A phenylalanine, with its flat aromatic ring, stands out among the helices and loops of one site on regulator of microtubule dynamics protein 1 from Strongyloidea. This protein, or possibly one domain of it, is the target of a 64-residue helical minibinder.

Target sequence: METTIKQFAVVEIGGGNDIGSSESISDPAILKRSPSPTERLGWLYRAALTCYNEGCSEDIESNRLHWLRKARDYALEAHELEPTDVEVLSLLCSSTGKLAEDSSSLDKVKYGFEFQKYLDRAIALRADSYEFLHMRGRFQYQVLFQSN

Starting binder sequence: SREATARRALAYLRGRTPEQQRLVVSVVDQLLDEGYPPEKVVSMVRFAAENEARLQILLEAGEQ

Computed backbone of the complex, before any changes:
């Protein structure tokens, strides 16, 4: 079951009193229904990944920060639904890490704090992950809370 | 308490100027206002005291 933002409305099929996240759809027979927790998790992850990729390719700083904040917000909501999902934590760490690098002033401090928190959770789940250990090493100089 | 947390953080900054101390305390107060855990906030200051680049980030945040 492949879901996109429009795919919550995927349901773009069927009928009844569906409350799922509706989308602009040309087919009048689209069924809308409330998403299951698994469907919502999938949608949140893909929304976060889409926003993250948009931010990484954005040349204008304010637009880039806007996309990265959306990515972080979606990934955080997904993490709250499934706290042990390592792919979600990876995206949350990537989003907050880039926000900490690109933000200034108090925002830089706050995103650095978040990055460290989520990375600690990720490493607690996968202590020997090359990905997470690389993130820790990459951001150590620029992240306020990196321990030895 | 907030005052106690700020005092703990300042203990790591004893060799810094009064202005630098004031800026870092401003950051500590703002983070505590937003509900960040006191122990993590103090740890942030401790790491910054050991690393000039990290300290500069806190000083710039306090300037805002």

All structures and binding outcomes here are computed, not measured. Each step mutates the reference, meaning the best design so far, and is compared with it. The first reference is the starting binder, which has no reliably modelled position on the target.

## Step 1: A53Q and R54W

Is it correct to say that the A53Q, R54W variant outperforms the reference in predicted binding?

Prediction: Incorrect; performance is on par. These neighbours in the binder's fourth helix trade a methyl group for a polar amide and a positive charge for a bulky ring. Neither design settles into a dependable pose, so there are no contacts to compare. Both mutations are dropped.

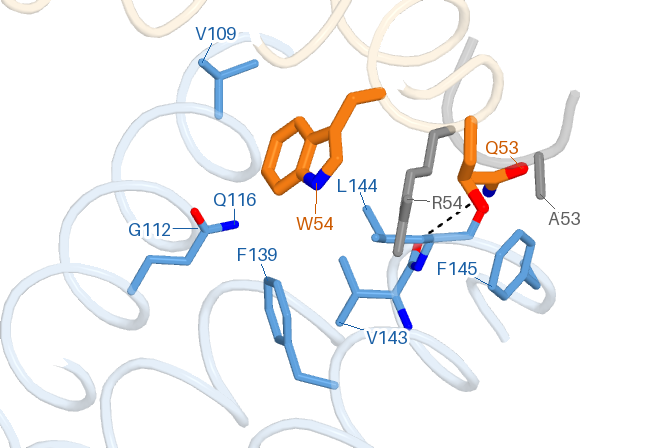
A53Q and R54W near target Val109, Phe139, Val143 and Leu144, with old side chains in gray, new ones in orange and target residues in blue. In every panel, a dashed line is a polar contact in that particular model; the text follows the consensus of the predictions, so the two can differ.

## Step 2: F47Y and I57A

Does the F47Y, I57A variant weaken or strengthen the modelled association with the target?

Prediction: It weakens it. Position 47, in the binder's third helix, gains a hydroxyl, while position 57, in the fourth, loses most of its hydrophobic side chain. With the pose still uncertain, contacts cannot explain the decline, and either mutation could be responsible. The reference stays.

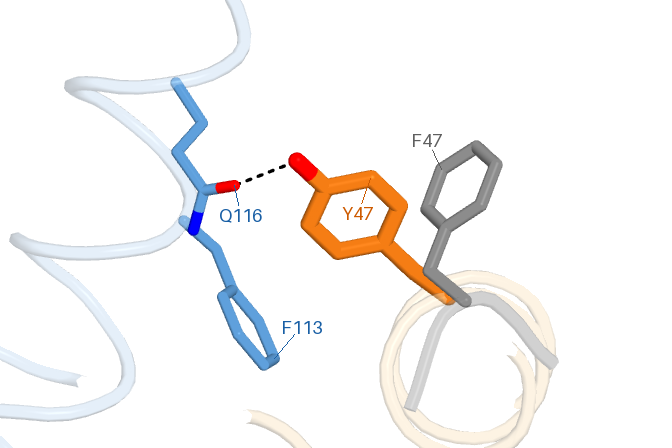
F47Y beside target Phe113 and Gln116, with the old binder laid onto the new pose.

## Step 3: T5V

Claim: the T5V variant is predicted to bind better than the reference. Agree or disagree?

Prediction: Agree, it binds better. The binder now has a defined pose, yet Val5, in its first helix, makes no lasting contact with the target. Valine resembles threonine in shape but has a methyl in place of the hydroxyl, so it may help indirectly by steadying the binder's fold. T5V is carried forward.

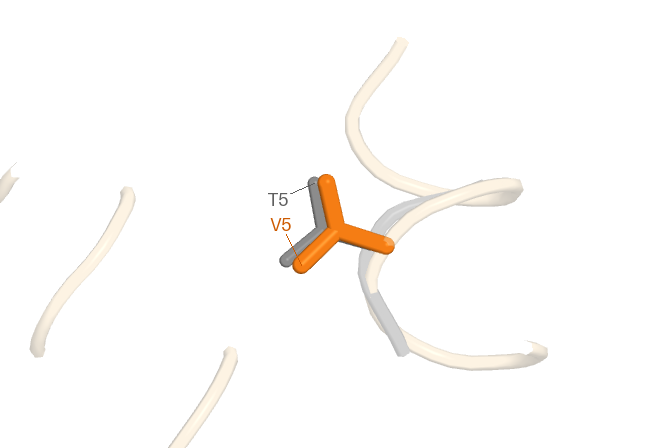
T5V, with no target residue close enough to be drawn.

## Step 4: A61N

Is it correct to say that A61N improves on the reference in predicted binding?

Prediction: Incorrect; it underperforms by a wide margin. Ala61, near the end of the binder's fourth helix, rests against target Ser105 and Leu106. With asparagine there, the binder can no longer be placed reliably. The larger, polar side chain probably fits this close approach poorly, and it also favors a helix less than alanine does. Ala61 stays.

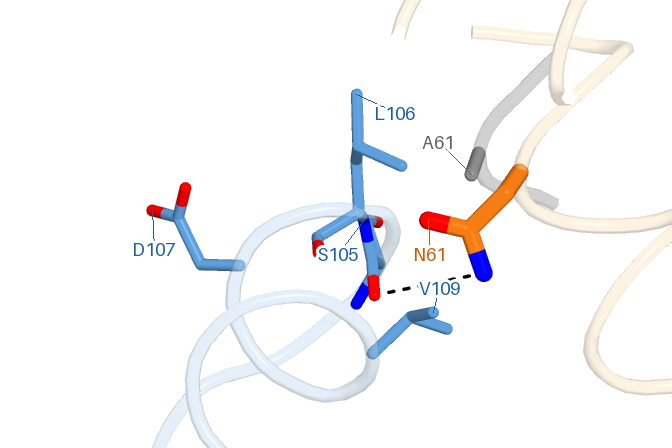
A61N beside target Ser105, Leu106, Asp107 and Val109.

## Step 5: V41T

Does V41T weaken or strengthen the modelled association?

Prediction: It weakens it. Val41, in the binder's third helix, only grazes target Phe113, and the threonine variant has no dependable pose. So light a contact hardly explains the loss, and the new hydroxyl may instead disturb hydrophobic packing within the binder. Val41 is kept.

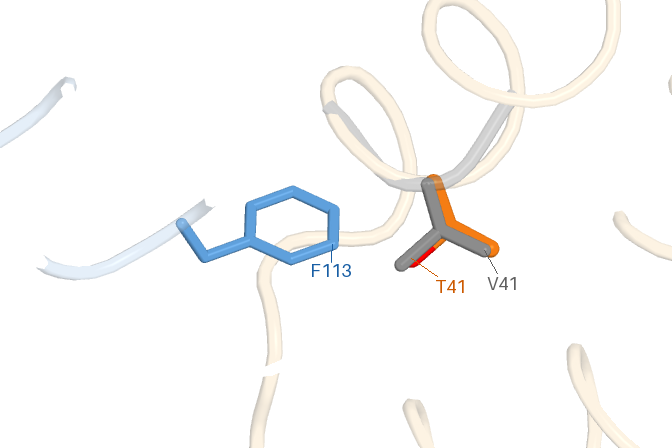
V41T near target Phe113, with the variant laid onto the earlier design's pose.

## Step 6: Y36D and R54M

Claim: the Y36D, R54M variant is predicted to be a better binder than the reference. Agree or disagree?

Prediction: Agree, it binds far better. In a binder loop, Tyr36 lies against target Phe113, whereas its replacement, Asp36, forms a salt bridge with target Lys110. In the fourth helix, Arg54 merely brushes target Phe139 and Val143, whereas Met54 nestles against Lys108, Val109, Val143 and Leu144.

The pose shifts as well. Binder Ser43 meets target Phe113 and binder Met44 meets Val109 and Lys110, while binder Ala61 and Gln64 leave Ser105. Both mutations make chemical sense, since one pairs opposite charges and the other removes a charge from a largely hydrophobic patch. This step cannot divide the credit, and both are carried forward.

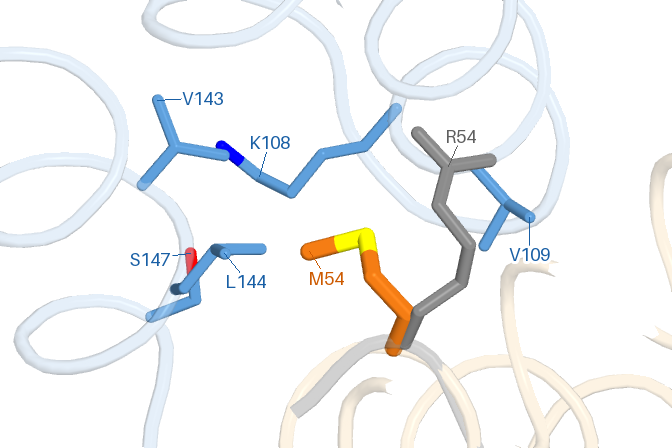
R54M among target Lys108, Val109, Val143, Leu144 and Ser147, with the old binder laid onto the new pose.

## Step 7: M54I

Is it correct to say that the M54I variant outperforms the reference in predicted binding?

Prediction: Incorrect; it does far worse. Binder Ile54 keeps the contact with target Val109 but misses Lys108, Val143 and Leu144, and binder Phe47 also loses Val109. Hydrophobicity alone is evidently insufficient. Isoleucine branches next to the backbone and probably lacks the reach and flexibility that let methionine span the patch. Met54 stays.

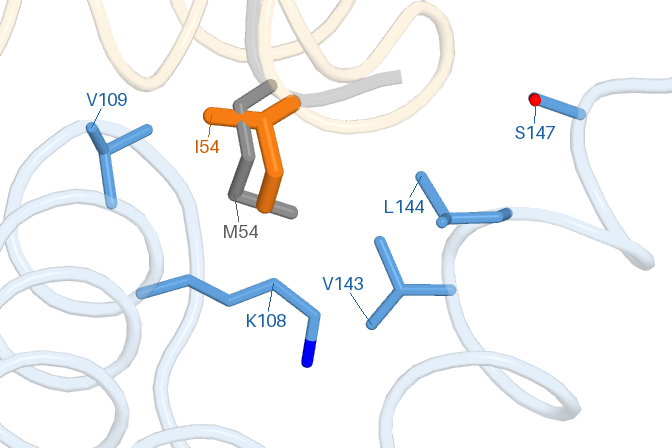
M54I among target Lys108, Val109, Val143, Leu144 and Ser147.

## Step 8: A53G

Does A53G weaken or strengthen the modelled association?

Prediction: It does neither. Ala53, in the binder's fourth helix, touches target Leu144. Glycine gives up that contact, but its backbone forms a hydrogen bond with the backbone of target Val143. The loss and gain may roughly cancel, and the reference keeps Ala53.

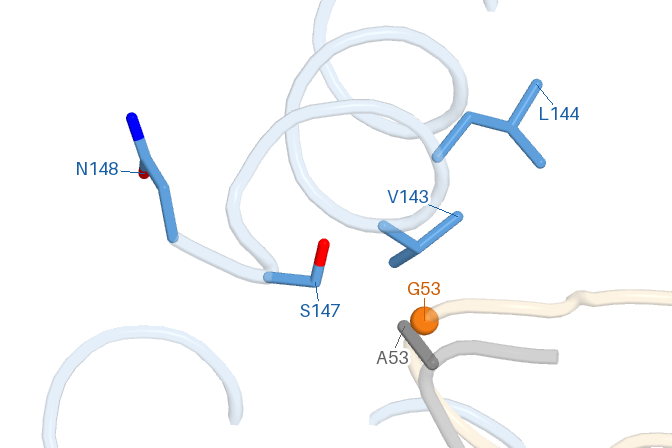
A53G near target Val143, Leu144, Ser147 and Asn148.

## Step 9: F47E and I57A

Claim: the F47E, I57A variant is predicted to bind better than the reference. Agree or disagree?

Prediction: Disagree; it binds far worse. Binder Phe47 covers target Val109, Gly112, Phe113 and Gln116, and Glu47 retains only Phe113. Binder Ile57 presses against target Ser105, Lys108 and Val109, while Ala57 just skims Val109 and Val143.

The binder moves, bringing its Gln30 and Glu34 onto target Leu106 and its Ala53 onto Phe139. Its Ser43 leaves Phe113, and its Met44 leaves Val109 and Lys110. Two large hydrophobic side chains disappear together, so this step alone cannot say which loss matters. The pair is discarded.

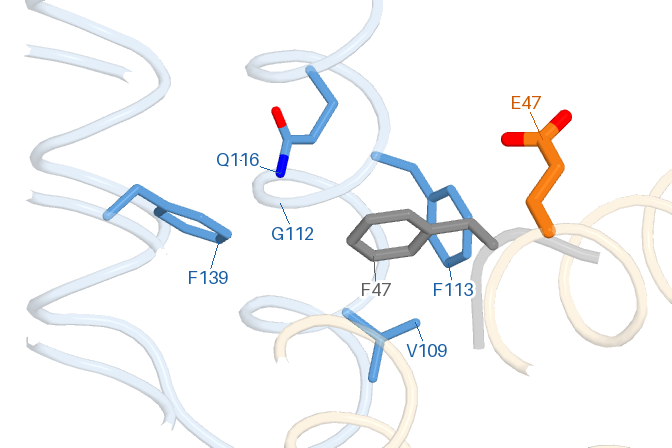
F47E beside target Val109, Gly112, Phe113, Gln116 and Phe139.

## Step 10: D36P and N51R

Is it correct to say that the D36P, N51R variant surpasses the reference in predicted binding?

Prediction: Incorrect; it falls far short. Both positions lie in binder loops, where Asp36 pairs with target Lys110 and Asn51 leans on target Leu144. The variant has no trustworthy pose. Proline cannot form the salt bridge and restricts the backbone, while arginine adds bulk and charge beside a leucine. Either could be damaging, and neither is kept.

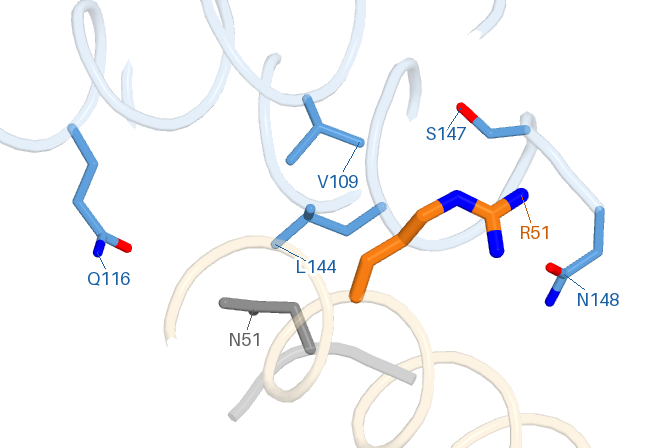
N51R near target Val109, Gln116, Leu144, Ser147 and Asn148, with the variant laid onto the earlier design's pose.

## Step 11: M54V

Does M54V weaken or strengthen the modelled association?

Prediction: It weakens it greatly. Of the target residues that binder Met54 reaches, valine manages only a faint touch on Val109. Binder Phe47, Asn51 and Ile57 also lose their respective contacts with target Val109, Leu144 and Ser105, though binder Gln30 gains Leu106. As with isoleucine, a shorter, branched side chain seems unable to fill the space. Met54 is retained.

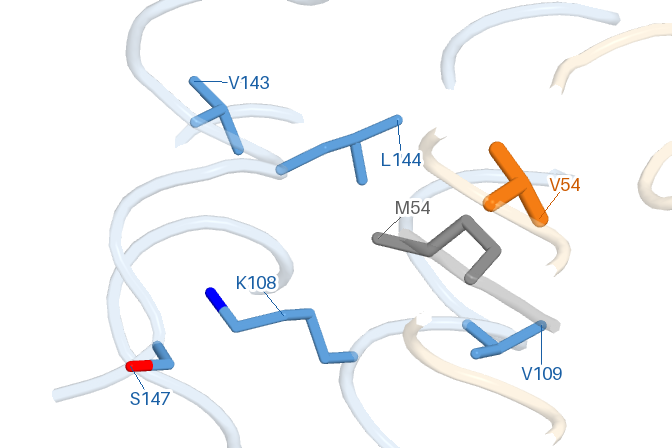
M54V among target Lys108, Val109, Val143, Leu144 and Ser147.

## Step 12: L31D

Claim: the L31D variant is predicted to be a better binder than the reference. Agree or disagree?

Prediction: Disagree; it binds much worse. Leu31, in the binder's second helix, lightly touches target Leu106 and Lys110. Aspartate only brushes Leu106 and forms no salt bridge with the lysine. Binder Glu34 loses its own bridge to Lys110, while binder Met44 loses target Phe113 and binder Ile57 loses Lys108. Such scattered losses suggest that the leucine helps hold the binder's helices in place, a role poorly suited to a short, charged side chain. Leu31 stays.

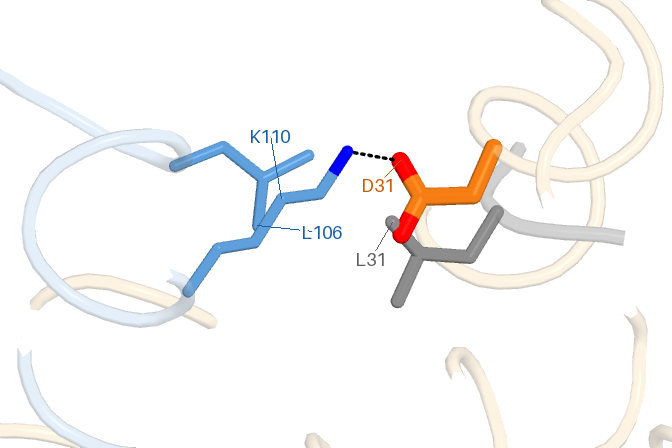
L31D beside target Leu106 and Lys110.

## Step 13: A61M

Is it correct to say that the A61M variant outperforms the reference in predicted binding?

Prediction: Incorrect; it underperforms. Binder Met61 contacts target Leu106 just as alanine does, so its length gains no new partner, and binder Met44 loses target Val109. Together with the asparagine result, this suggests that position 61 prefers a small side chain. Ala61 is kept.

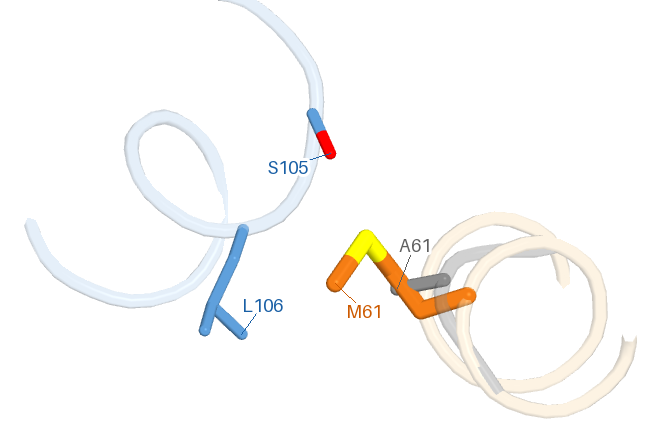
A61M beside target Ser105 and Leu106.

## Step 14: F47E

Does F47E on its own weaken or strengthen the modelled association?

Prediction: It strengthens it. Binder Glu47 keeps target Phe113 but gives up Val109, Gly112 and Gln116, and the pose shifts. Binder Gln30 and Glu34 gain target Leu106 and binder Leu31 settles against Lys110, while binder Ser43 leaves Phe113 and Met44 leaves Val109 and Lys110.

Glutamate forms no salt bridge with the target, so the benefit probably comes from the rearrangement, in which binder Met54 takes over Gly112 and Gln116. This variant differs from that of step 9 only in keeping Ile57, which points to I57A as the cause of that large predicted loss. F47E is carried forward.

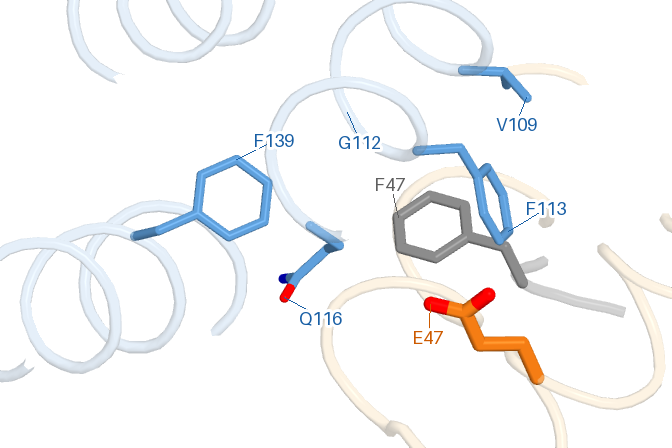
F47E beside target Val109, Gly112, Phe113, Gln116 and Phe139.

## Step 15: A4E and A11E

Claim: the A4E, A11E variant is predicted to bind better than the reference. Agree or disagree?

Prediction: Disagree; it is about equal. Both positions lie in the binder's first helix, and neither has a persistent target contact as alanine or as glutamate. The added charges apparently find no partner on the target. The reference is unchanged.

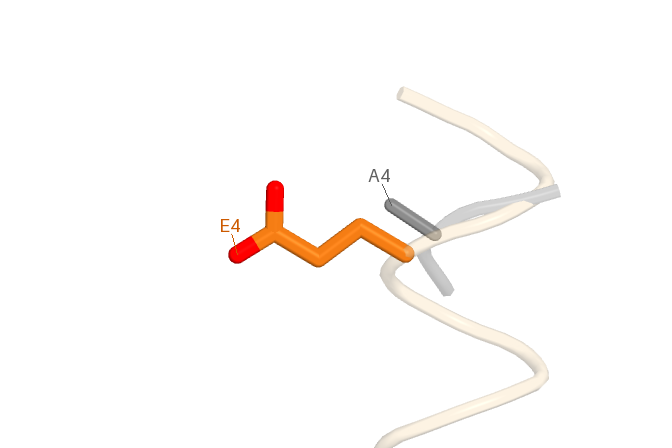
A4E, with no target residue close enough to be drawn.

## Step 16: K40R

Is it correct to say that K40R improves on the reference in predicted binding?

Prediction: Incorrect; the two are on par. Position 40, in the binder's third helix, stays positive and makes no stable target contact either way. Binder Leu31 loses target Lys110 and binder Glu60 loses a hydrogen bond to target Ser147, apparently at little cost. Lys40 stays.

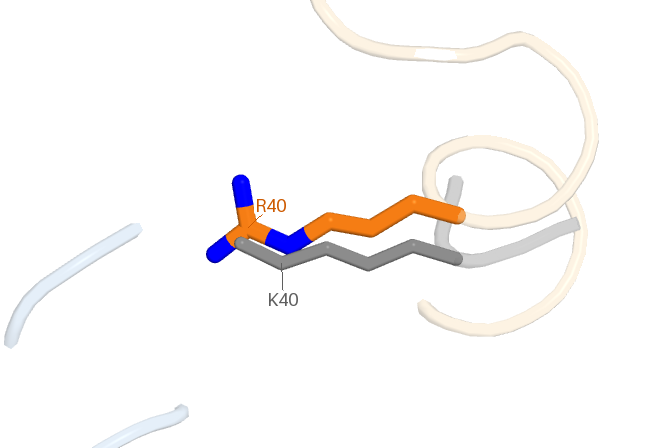
K40R, with no target residue close enough to be drawn.

## What the predictions favor

The best design is that of step 14, carrying T5V, Y36D, F47E and R54M. It has a confidently modelled interface and is predicted to bind far better than the starting binder.

Final binder sequence: SREAVARRALAYLRGRTPEQQRLVVSVVDQLLDEGDPPEKVVSMVREAAENEAMLQILLEAGEQ

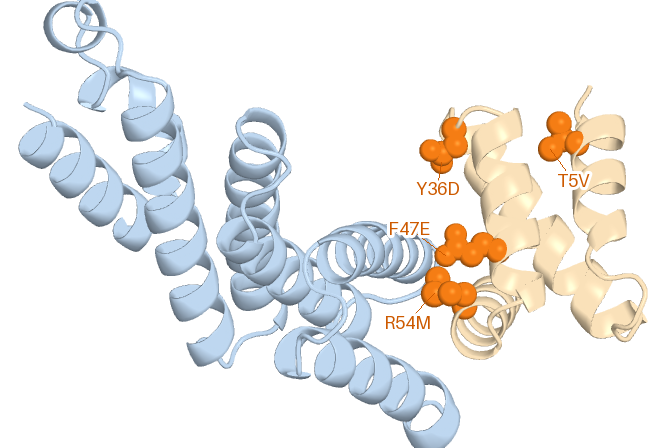
The final complex, with the target in pale blue, the binder in pale orange and the side chains that differ from the start as orange spheres.

At the centre of the site, the predictions favor hydrophobic side chains with enough reach. Binder Met54 lies against target Gly112, Phe113, Gln116 and Phe139, and binder Ile57 against Lys108, Val109, Phe139 and Val143. Binder Leu58 and Met44 add to the cover on Phe113. Position 47 beside them fares better as glutamate than as phenylalanine, provided Ile57 is present.

Toward the edges, target Lys110 pairs with acidic side chains at binder positions 34 and 36, next to a hydrophobic Leu31 that meets Leu106 and Lys110. A small Ala61 suits the approach to target Ser105. Away from the interface, valine is preferred to threonine at binder position 5.

The models argue against shorter, branched side chains at binder position 54, trimming Ile57 to alanine, enlarging Ala61, and putting aspartate at 31 or threonine at 41.